Engineer: The target is a phage protein of the HK97 gp10 family, from Pseudomonadota.

Target sequence: MSGKTKSLKWFGKAVKEDMRTAQVDGVNRTMAACVAHAKANHDWQNRTATLEGSIDIADYAAPVSDGVKGTWGSRDVVYALIHETGGVIRAKKAKALTVPMPDGTLRLVKSVTIPARPYLRPAADIEYPKLAGRIRKAYGRRKKKM

Starting antibody Fv: VH: EVQLQESGAELMKPGASVKISCKATGYTDTDSTTEWIKQRPGHSLEWIGEIYLEFGVAYYNEKVKGKVTFTADASSNTAYMQLSSLTSEDSAVYYCARIIFADYYWGQGTTLTVSS VL: DIELTQSPATLSVTPGDSVSLSCRASQSVGGYIHWYQQKSHESPRLLIKYTSIRESGIPSRFSGSGSGTDFTLSINSVETEDFGVYFCQQYNINPRTFGGGTKLDIK

The two are predicted to dock like this:
Amino acid sequence: MSGKTKSLKWFGKAVKEDMRTAQVDGVNRTMAACVAHAKANHDWQNRTATLEGSIDIADYAAPVSDGVKGTWGSRDVVYALIHETGGVIRAKKAKALTVPMPDGTLRLVKSVTIPARPYLRPAADIEYPKLAGRIRKAYGRRKKKM
Amino acid sequence: EVQLQESGAELMKPGASVKISCKATGYTDTDSTTEWIKQRPGHSLEWIGEIYLEFGVAYYNEKVKGKVTFTADASSNTAYMQLSSLTSEDSAVYYCARIIFADYYWGQGTTLTVSS
Amino acid sequence: DIELTQSPATLSVTPGDSVSLSCRASQSVGGYIHWYQQKSHESPRLLIKYTSIRESGIPSRFSGSGSGTDFTLSINSVETEDFGVYFCQQYNINPRTFGGGTKLDIK
């Protein structure tokens, strides 16, 4: 298993350009928060001095056929393998989340199941639920035409 | 209106370090990103990297790792880029761009000249 | 790194002409191309984001299109203030990279 990355996907078509732009902004910002969390909250002393430096956004958020998706995590295979041997991806590929429109109802369903010595999964567990709020804030700001 | 002010032009000797600042006014939230872009005379634009102000998390072009460090001071709404071990190849105009909910705002550029 | 090849390198036109500037990526970047204008001694100005979305304040004579590896910036009825250098940037894959630029000269 080469490197360890996670995807973050917002499901849902954007009818308007402002909503799509808000979705891209929200996914990117949530991935950045995940990276920050993972770098700050890991068992690093005996395991992963180089691994912390390798945590990054891999692919910035981009529209895909049914939403917006990006990827983040570590590309250092050697250290990732040593520390992540217990971590296994969920049965479902990519993962995602199903979310109602921003008319007030949002649901975040994370499907990230990950490693035995997790440092990516705890970040995702904390930050992925905030994605909907970040999208809503960005959309509200753009709708007001700052 | 959002405006960016970069620090003034710098004349430096090889081997020195310099810190360029990028201060935003007219916007006080921390949910913005600052990108840094290098342009040598007669050359294209080169993406150096970015920092998310809210999180203090920086991302660098691999080619500049070890050369460049980004920091931010959320209380003063200012992002910083430090360049170390300067060489003549670092002579360029350095632009900051602030991205606020996908809208771009540009600084005027900071000219750095490295000469012995 | 993803290489962006812009063509032509220089384009001389008369005000009123319509032009198309090309940007070709070395691999697919989806729809994640930004287009910038830079005039002499000025900072770059973002014109088009995500292939086709005009930045606020950009005249409607500018438009973008394309997908995958081939992208185009079109300027309908060039005006004298449009001369300068135009850059494309891929915004999808780290590191983000710029093309070499197309210089738009007024005849």
């Amino acid at each position: 298993m080469s490197g360890k990355t996670k995807s973050l996907k917002w499901f849902g078509k954007a009818v308007k350009e402002d909503m799509r732009t808000a979705q891209v902004d929200g996914v990117n910002r949530t991935m950045a928060a995940c990276v920050a969390h993972a770098k700050a909250n890991h068992d690093w002393q005996n395991r992963t001095a180089t691994l912390e430096g390798s945590i990054d956004i891999a692919d910035y958020a981009a529209p895909v056929s049914d939403g917006v998706k990006g990827t983040w995590g570590s590309r250092d295979v050697v250290y990732a393998l040593i520390h992540e041997t217990g971590g296994v991806i969920r049965a479902k590929k990519a993962k995602a989340l199903t979310v109602p429109m921003p008319d007030g109802t949002l649901r975040l369903v994370k499907s990230v199941t990950i490693p035995a010595r997790p440092y990516l999964r705890p970040a995702a567990d904390i930050e992925y639920p905030k994605l909907a709020g970040r999208i809503r804030k960005a959309y509200g700001r753009r709708k007001k035409k700052m | 209106e959002v405006q960016l002010q970069e620090s003034g032009a710098e004349l430096m000797k090889p081997g020195a370090s310099v810190k360029i600042s990028c201060k935003a006014t007219g916007y006080t939230d921390t949910d913005s990103t600052t990108e840094w872009i290098k342009q040598r005379p007669g050359h294209s634009l080169e993406w150096i990297g970015e920092i998310y102000l809210e999180f203090g998390v920086a991302y660098y072009n691999e080619k500049v790792k070890g050369k460049v460090t980004f920091t931010a001071d959320a209380s003063s709404n200012t992002a910083y880029m430090q360049l170390s071990s300067l060489t003549s190849e670092d002579s360029a105009v350095y632009y900051c761009a602030r991205i606020i909910f996908a809208d771009y705002y540009w600084g005027q550029g900071t000219t750095l000249t490295v000469s012995s | 790194d993803i290489e962006l090849t812009q063509s032509p390198a220089t384009l001389s036109v008369t005000p009123g002409d319509s032009v198309s500037l090309s940007c070709r990526a070395s691999q697919s970047v989806g729809g994640y191309i930004h287009w910038y204008q830079q005039k002499s001694h000025e900072s770059p100005r973002l014109l088009i984001k995500y292939t086709s979305i005009r930045e606020s304040g950009i005249p409607s004579r500018f438009s973008g299109s394309g997908s995958g590896t081939d992208f185009t910036l079109s300027i309908n009825s060039v005006e004298t203030e449009d001369f300068g250098v135009y850059f494309c940037q891929q915004y999808n894959i780290n590191p983000r990279t710029f093309g070499g630029g197309t210089k738009l000269d007024i005849k």

Analyst: All structures and binding effects here are computed estimates, which only experiments could confirm.

Engineer: Numbering each chain sequentially, what does valine in place of heavy Tyr27, in CDR-H1, do?

Analyst: Predicted affinity falls. The tyrosine only grazes target Arg141, and the variant cannot be placed reliably on the target. So faint a contact hardly explains the loss, though the ring may help shape its own loop.

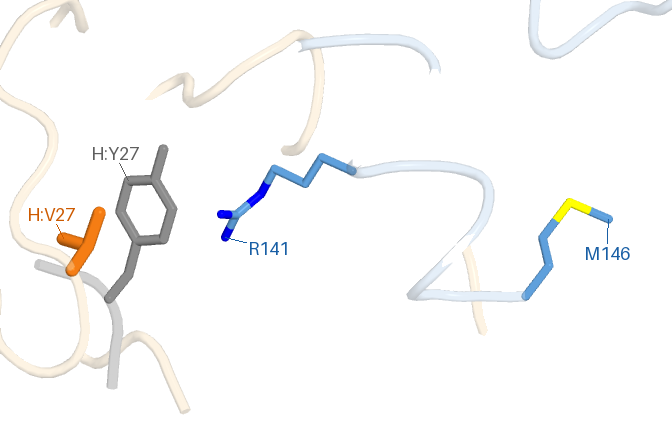
Valine in place of heavy Tyr27, with the old side chain gray, the new one orange, and target Arg141 and Met146 blue. In every panel, a dashed line is a polar contact in that particular model; some don't hold up in repeat predictions, and the text doesn't count them.

Engineer: What about tryptophan in place of heavy Ser32, in CDR-H1, with threonine in place of heavy Phe101, in CDR-H3?

Analyst: The pair scores level with the start and is not kept. Tryptophan, like serine, just brushes target Arg29. Threonine retains the phenylalanine's packing against target Ala138 and Arg141, but loses target Lys137 and a backbone hydrogen bond to target Arg142. New contacts may compensate: heavy Asp31 forms a salt bridge with target Arg141, and heavy Asp103 meets target Lys145.

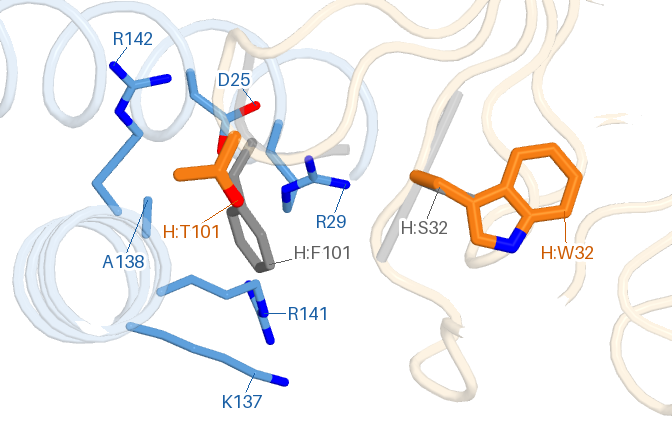
Threonine in place of heavy Phe101 and tryptophan in place of heavy Ser32, with target Arg29, Ala138 and Arg141.

Engineer: And tryptophan in place of heavy Asp103, in CDR-H3, with glutamate in place of light Tyr91, in CDR-L3?

Analyst: The calculation strongly disfavors them. The aspartate makes a salt bridge with target Arg142, while the tyrosine lightly touches target Tyr60. The variant has no dependable pose. Trading an acid for a bulky ring beside a basic helix is a plausible cost, but either edit could be responsible.

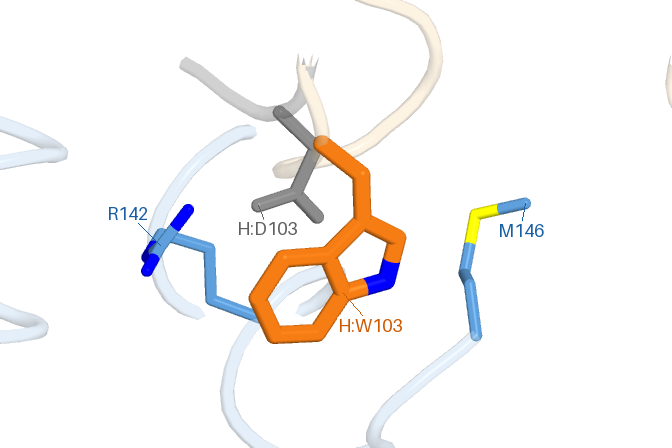
Tryptophan in place of heavy Asp103, laid onto the earlier design's pose beside target Arg142 and Met146.

Engineer: How does serine in place of heavy Asp29, in CDR-H1, fare?

Analyst: Predicted affinity is essentially unchanged, so aspartate stays. Its salt bridge with target Arg141 dwindles to a glancing contact with serine. However, that arginine gains a hydrogen bond from heavy Tyr27 and a salt bridge from heavy Asp31, suggesting that neighbors can cover the loss.

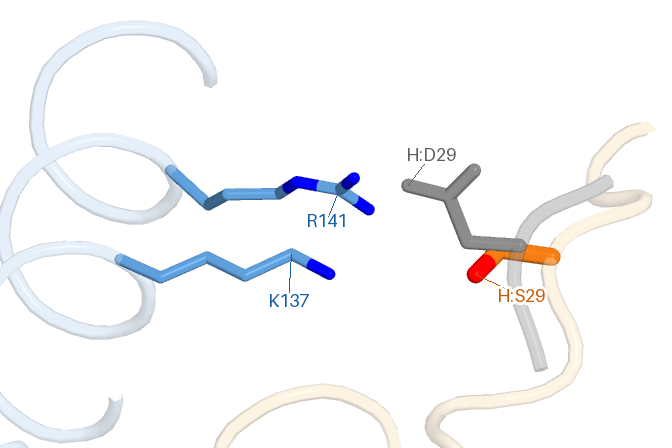
Serine in place of heavy Asp29, with target Lys137 and Arg141.

Engineer: What happens with tyrosine in place of heavy Phe101?

Analyst: It scores about the same and is set aside. Tyrosine gives up the packing against target Lys137, but still lies against target Ala138 and Arg141 and keeps the backbone hydrogen bond to target Arg142. The added hydroxyl brings no evident benefit.

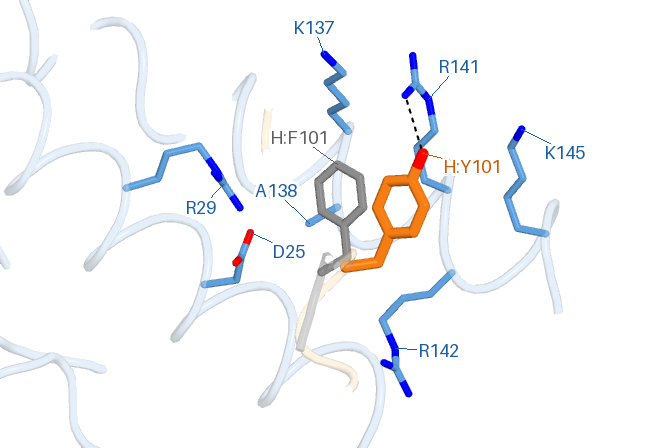
Tyrosine in place of heavy Phe101, with target Lys137, Ala138, Arg141 and Arg142.

Engineer: How about threonine in place of heavy Ala102, in CDR-H3, with methionine in place of light Ile93, in CDR-L3?

Analyst: The modelled interface deteriorates sharply. The alanine skims target Thr21, Asp25 and Arg142, and the isoleucine skims target Asp59. With the variant's placement uncertain, its contacts are unknown. Branched threonine may crowd the heavy loop, although the methionine could also be to blame.

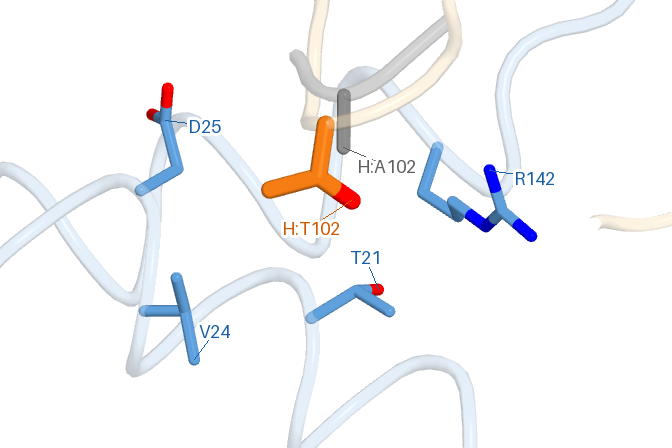
Threonine in place of heavy Ala102, with target Thr21, Val24, Asp25 and Arg142.

Engineer: What comes of glycine in place of heavy Phe101 and glutamate in place of heavy Asp103?

Analyst: That variant scores below the start. No trustworthy pose emerges, but glycine necessarily removes the ring that rests on the target helix. Glutamate preserves the charge that pairs with target Arg142, though its extra length may alter the fit. The two effects cannot be separated.

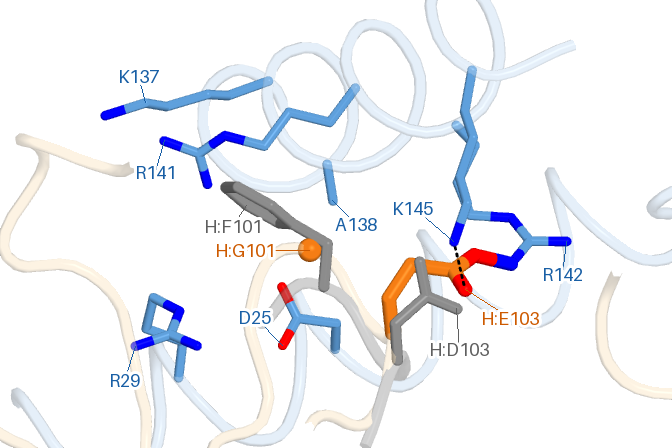
Glycine in place of heavy Phe101 and glutamate in place of heavy Asp103, with target Ala138, Arg141 and Arg142.

Engineer: And tryptophan in place of heavy Ser32, now with glutamine in place of heavy Asp103?

Analyst: Predicted affinity falls. The serine's contact with target Arg29 is marginal, whereas the aspartate's salt bridge with target Arg142 is something neutral glutamine cannot reproduce. The new binding geometry is unresolved. Since the same tryptophan is tolerated in another pairing, the lost charge is the likelier cause.

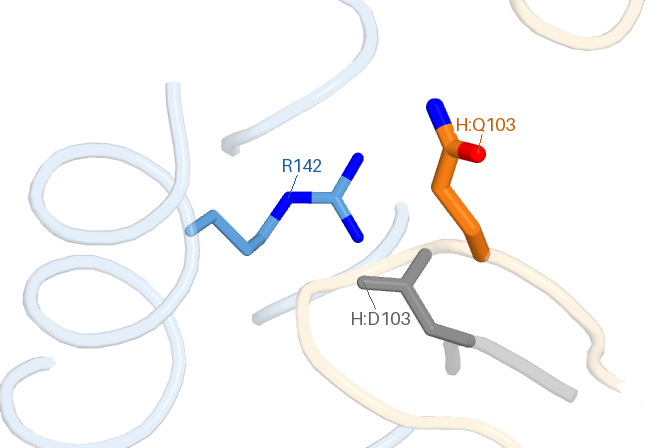
Glutamine in place of heavy Asp103, with target Arg142.

Engineer: What about tyrosine in place of heavy Asp29, with phenylalanine in place of light Asn94, in CDR-L3?

Analyst: This scores far below the start, which remains the best design so far. The edits remove an acid paired with target Arg141 and an amide hydrogen-bonded to target Asp56, and neither ring can be located with confidence. Serine is tolerated at heavy position 29, so added bulk or the lost light-chain bond seems more important than the charge.

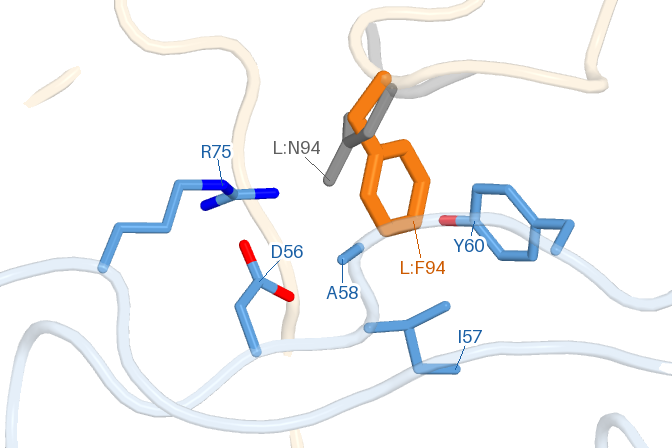
Phenylalanine in place of light Asn94, laid onto the earlier design's pose near target Asp56, Ile57 and Tyr60.

Engineer: What does glycine in place of heavy Ala102 do?

Analyst: Predicted affinity rises, and the glycine is carried forward. Like alanine, it only brushes target Thr21, Asp25 and Arg142. The gains lie elsewhere: heavy Glu54 settles against target Arg29, light Tyr50 meets target Pro63, and light Asn94 makes a backbone-to-backbone hydrogen bond with target Ala58. A smaller, more flexible residue may let both chains seat better.

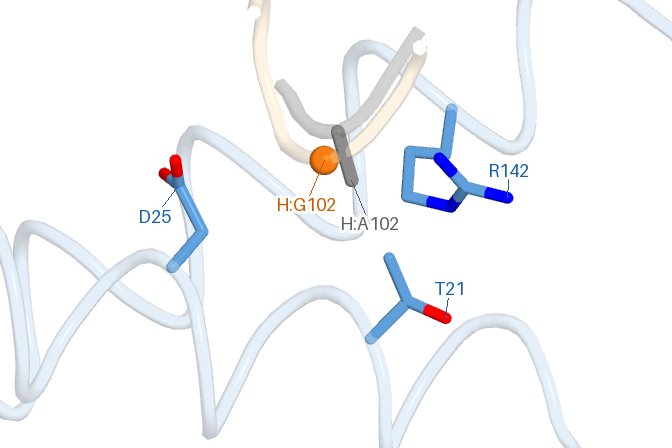
Glycine in place of heavy Ala102, with target Thr21, Asp25 and Arg142.

Engineer: On that design, what about isoleucine in place of heavy Thr33, in CDR-H1, with threonine in place of light Tyr50, in CDR-L2?

Analyst: The pair is heavily disfavored by the calculation. Heavy Thr33 grazes target Arg29 and the tyrosine covers target Val24 and Pro63, but neither replacement holds a consistent contact. Heavy Glu54 also loses its packing and salt bridge with target Arg29, and light Asn92 its backbone bond with target Tyr60. Uncovering the nonpolar patch may contribute, though neither edit is tested alone.

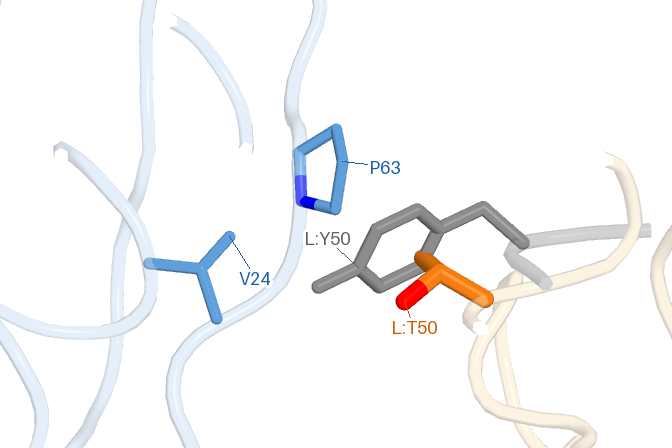
Threonine in place of light Tyr50, with target Val24 and Pro63.

Engineer: How do glutamate in place of heavy Asp31, in CDR-H1, and asparagine in place of light Tyr32, in CDR-L1, fare?

Analyst: The modelled interface improves, and both edits are kept. Glutamate preserves the salt bridge with target Lys137 and adds packing against that lysine and target Arg29, perhaps through its longer reach. Asparagine retains the tyrosine's contact with target Ala62 but not Pro63, and light Asn94 loses its hydrogen bonds to target Asp56, Ile57 and Ala58. These mixed changes only partly explain the gain.

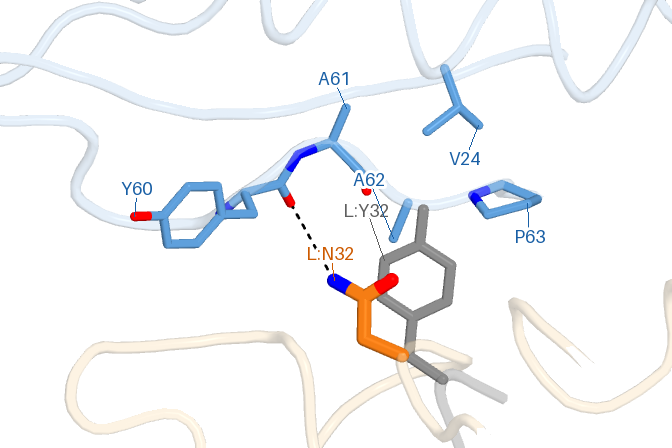
Asparagine in place of light Tyr32, with target Ala61, Ala62 and Pro63.

Engineer: And phenylalanine in place of light Ile53, in CDR-L2?

Analyst: The calculation has no real preference, so isoleucine stays. Both side chains rest against target Glu17 and Arg20, and the larger ring finds no new partner on this charged stretch of helix.

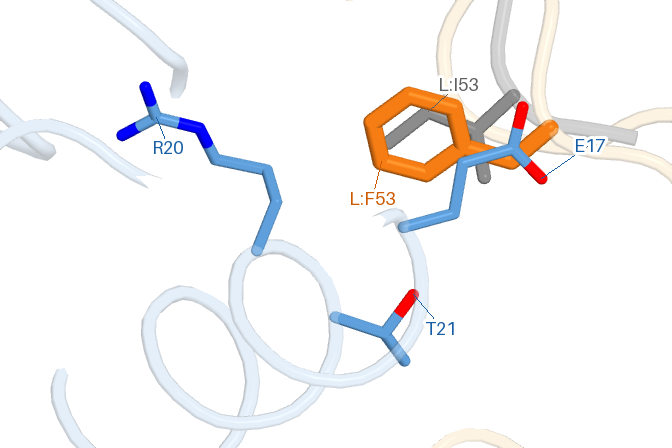
Phenylalanine in place of light Ile53, with target Glu17, Arg20 and Thr21.

Engineer: What happens with tryptophan in place of heavy Tyr59, in CDR-H2, and asparagine in place of light Gly30, in CDR-L1?

Analyst: The variant scores above the best design so far and replaces it. Tryptophan keeps the packing against target Val35 and Ile57, adds target Ala32, and hydrogen-bonds to target Asp56, which the tyrosine merely leans on. A broad ring with an NH donor plausibly suits a nonpolar patch edged by an acid. Asparagine lightly touches target Asp59 and Ala62, where glycine has no stable contact.

Elsewhere, heavy Asp29 gains a salt bridge with target Lys137, light Tyr91 packs against target Tyr60, and light Asn92 hydrogen-bonds to target Asp59, while light Asn32 loses its packing with target Ala62. The credit belongs to the pair.

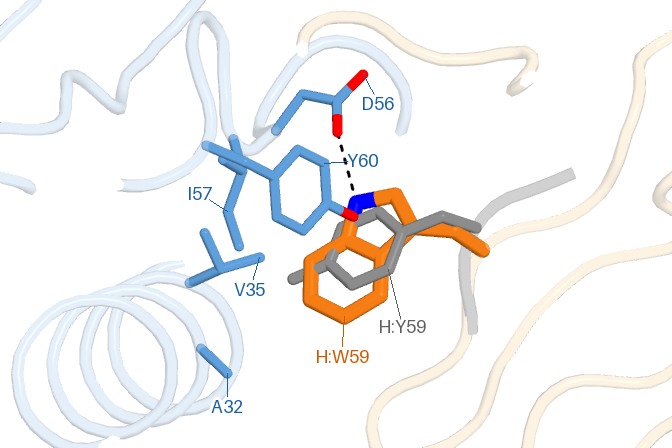
Tryptophan in place of heavy Tyr59, with target Ala32, Val35, Asp56 and Ile57.

Engineer: What about aspartate in place of heavy Glu31, with tyrosine in place of heavy Phe55, in CDR-H2?

Analyst: Predicted affinity holds roughly steady, and neither edit is adopted. The acid stays against target Arg29, adding a backbone hydrogen bond, but switches its salt bridge from target Lys137 to Arg134. The ring leaves target Arg29, Ala32 and Ala33 for target Ala36 and His37, and hydrogen-bonds to target Glu127. Neighboring contacts shift too, with heavy Asp29 losing its bridge to target Arg141, so gains and losses appear to cancel.

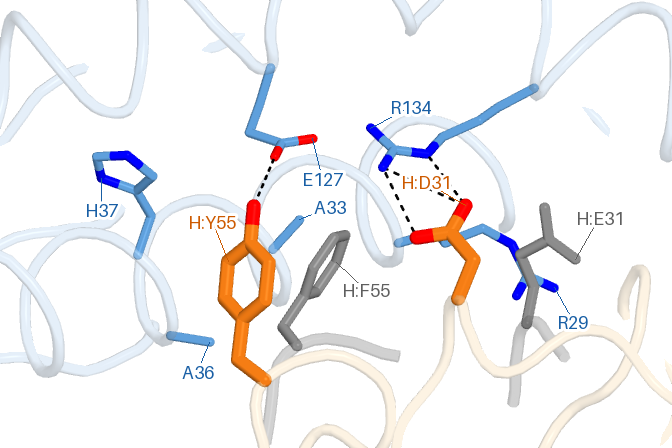
Tyrosine in place of heavy Phe55 and aspartate in place of heavy Glu31, with the old binder laid onto the new pose near target Arg29, His37, Glu127 and Arg134.

Engineer: How does tyrosine in place of heavy Phe101 fare in the current design?

Analyst: It again scores about level, and phenylalanine stays. Packing against target Ala138 and Arg141 survives, as does the backbone bond to target Arg142. Target Lys137 loses both the ring contact and its salt bridge with heavy Asp29, apparently at little cost.

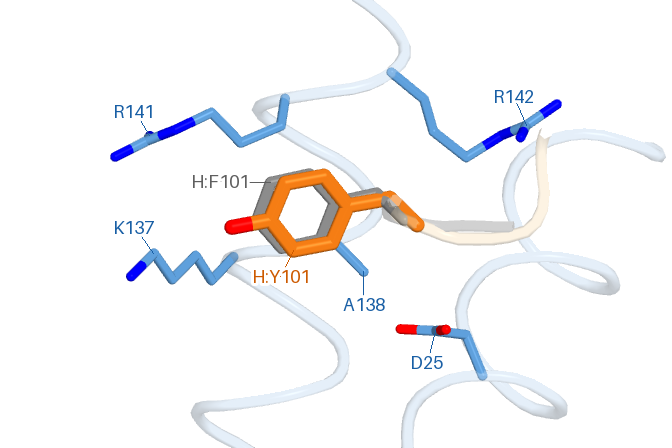
Tyrosine in place of heavy Phe101, beside target Lys137, Ala138, Arg141 and Arg142.

Engineer: Which design is best overall?

Analyst: The one combining heavy Glu31, Trp59 and Gly102 with light Asn30 and Asn32. It scores far above the start, and its interface is predicted with moderate confidence.

Final sequence: VH: EVQLQESGAELMKPGASVKISCKATGYTDTESTTEWIKQRPGHSLEWIGEIYLEFGVAWYNEKVKGKVTFTADASSNTAYMQLSSLTSEDSAVYYCARIIFGDYYWGQGTTLTVSS VL: DIELTQSPATLSVTPGDSVSLSCRASQSVNGNIHWYQQKSHESPRLLIKYTSIRESGIPSRFSGSGSGTDFTLSINSVETEDFGVYFCQQYNINPRTFGGGTKLDIK

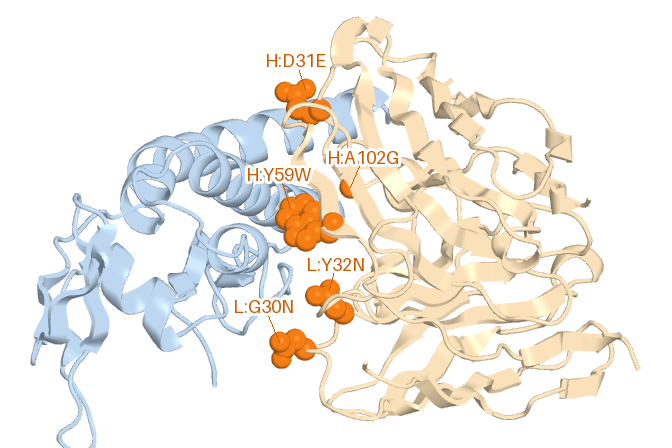
The whole final complex, with the target pale blue, the binder pale orange, and side chains that differ from the start as orange spheres.

Engineer: What does this target want from a binder?

Analyst: The predictions favor acids facing its basic helices: heavy Asp29, Glu31 and Asp103 along target Lys137, Arg141, Arg142 and Lys145, and heavy Glu54 at target Arg29. They also favor aromatic cover for exposed nonpolar surfaces, with heavy Tyr52, Phe55 and Trp59 around target Ala32, heavy Phe101 over target Ala138, and light Tyr50 on target Val24. Around target Tyr60, light Tyr91 supplies packing, while heavy Glu50 and light Asn92, Asn94 and Arg96 supply hydrogen bonds.

Heavy position 102 does best as glycine, the only gain traced to a single edit. Heavy position 29 tolerates serine, heavy 101 tyrosine, and light 53 phenylalanine, all without predicted benefit. The calculations argue against valine at heavy 27. Less certainly, because those edits come in pairs, they also argue against replacing heavy Asp103, enlarging heavy 102, shrinking light Tyr50, or putting rings at heavy 29 and light 94.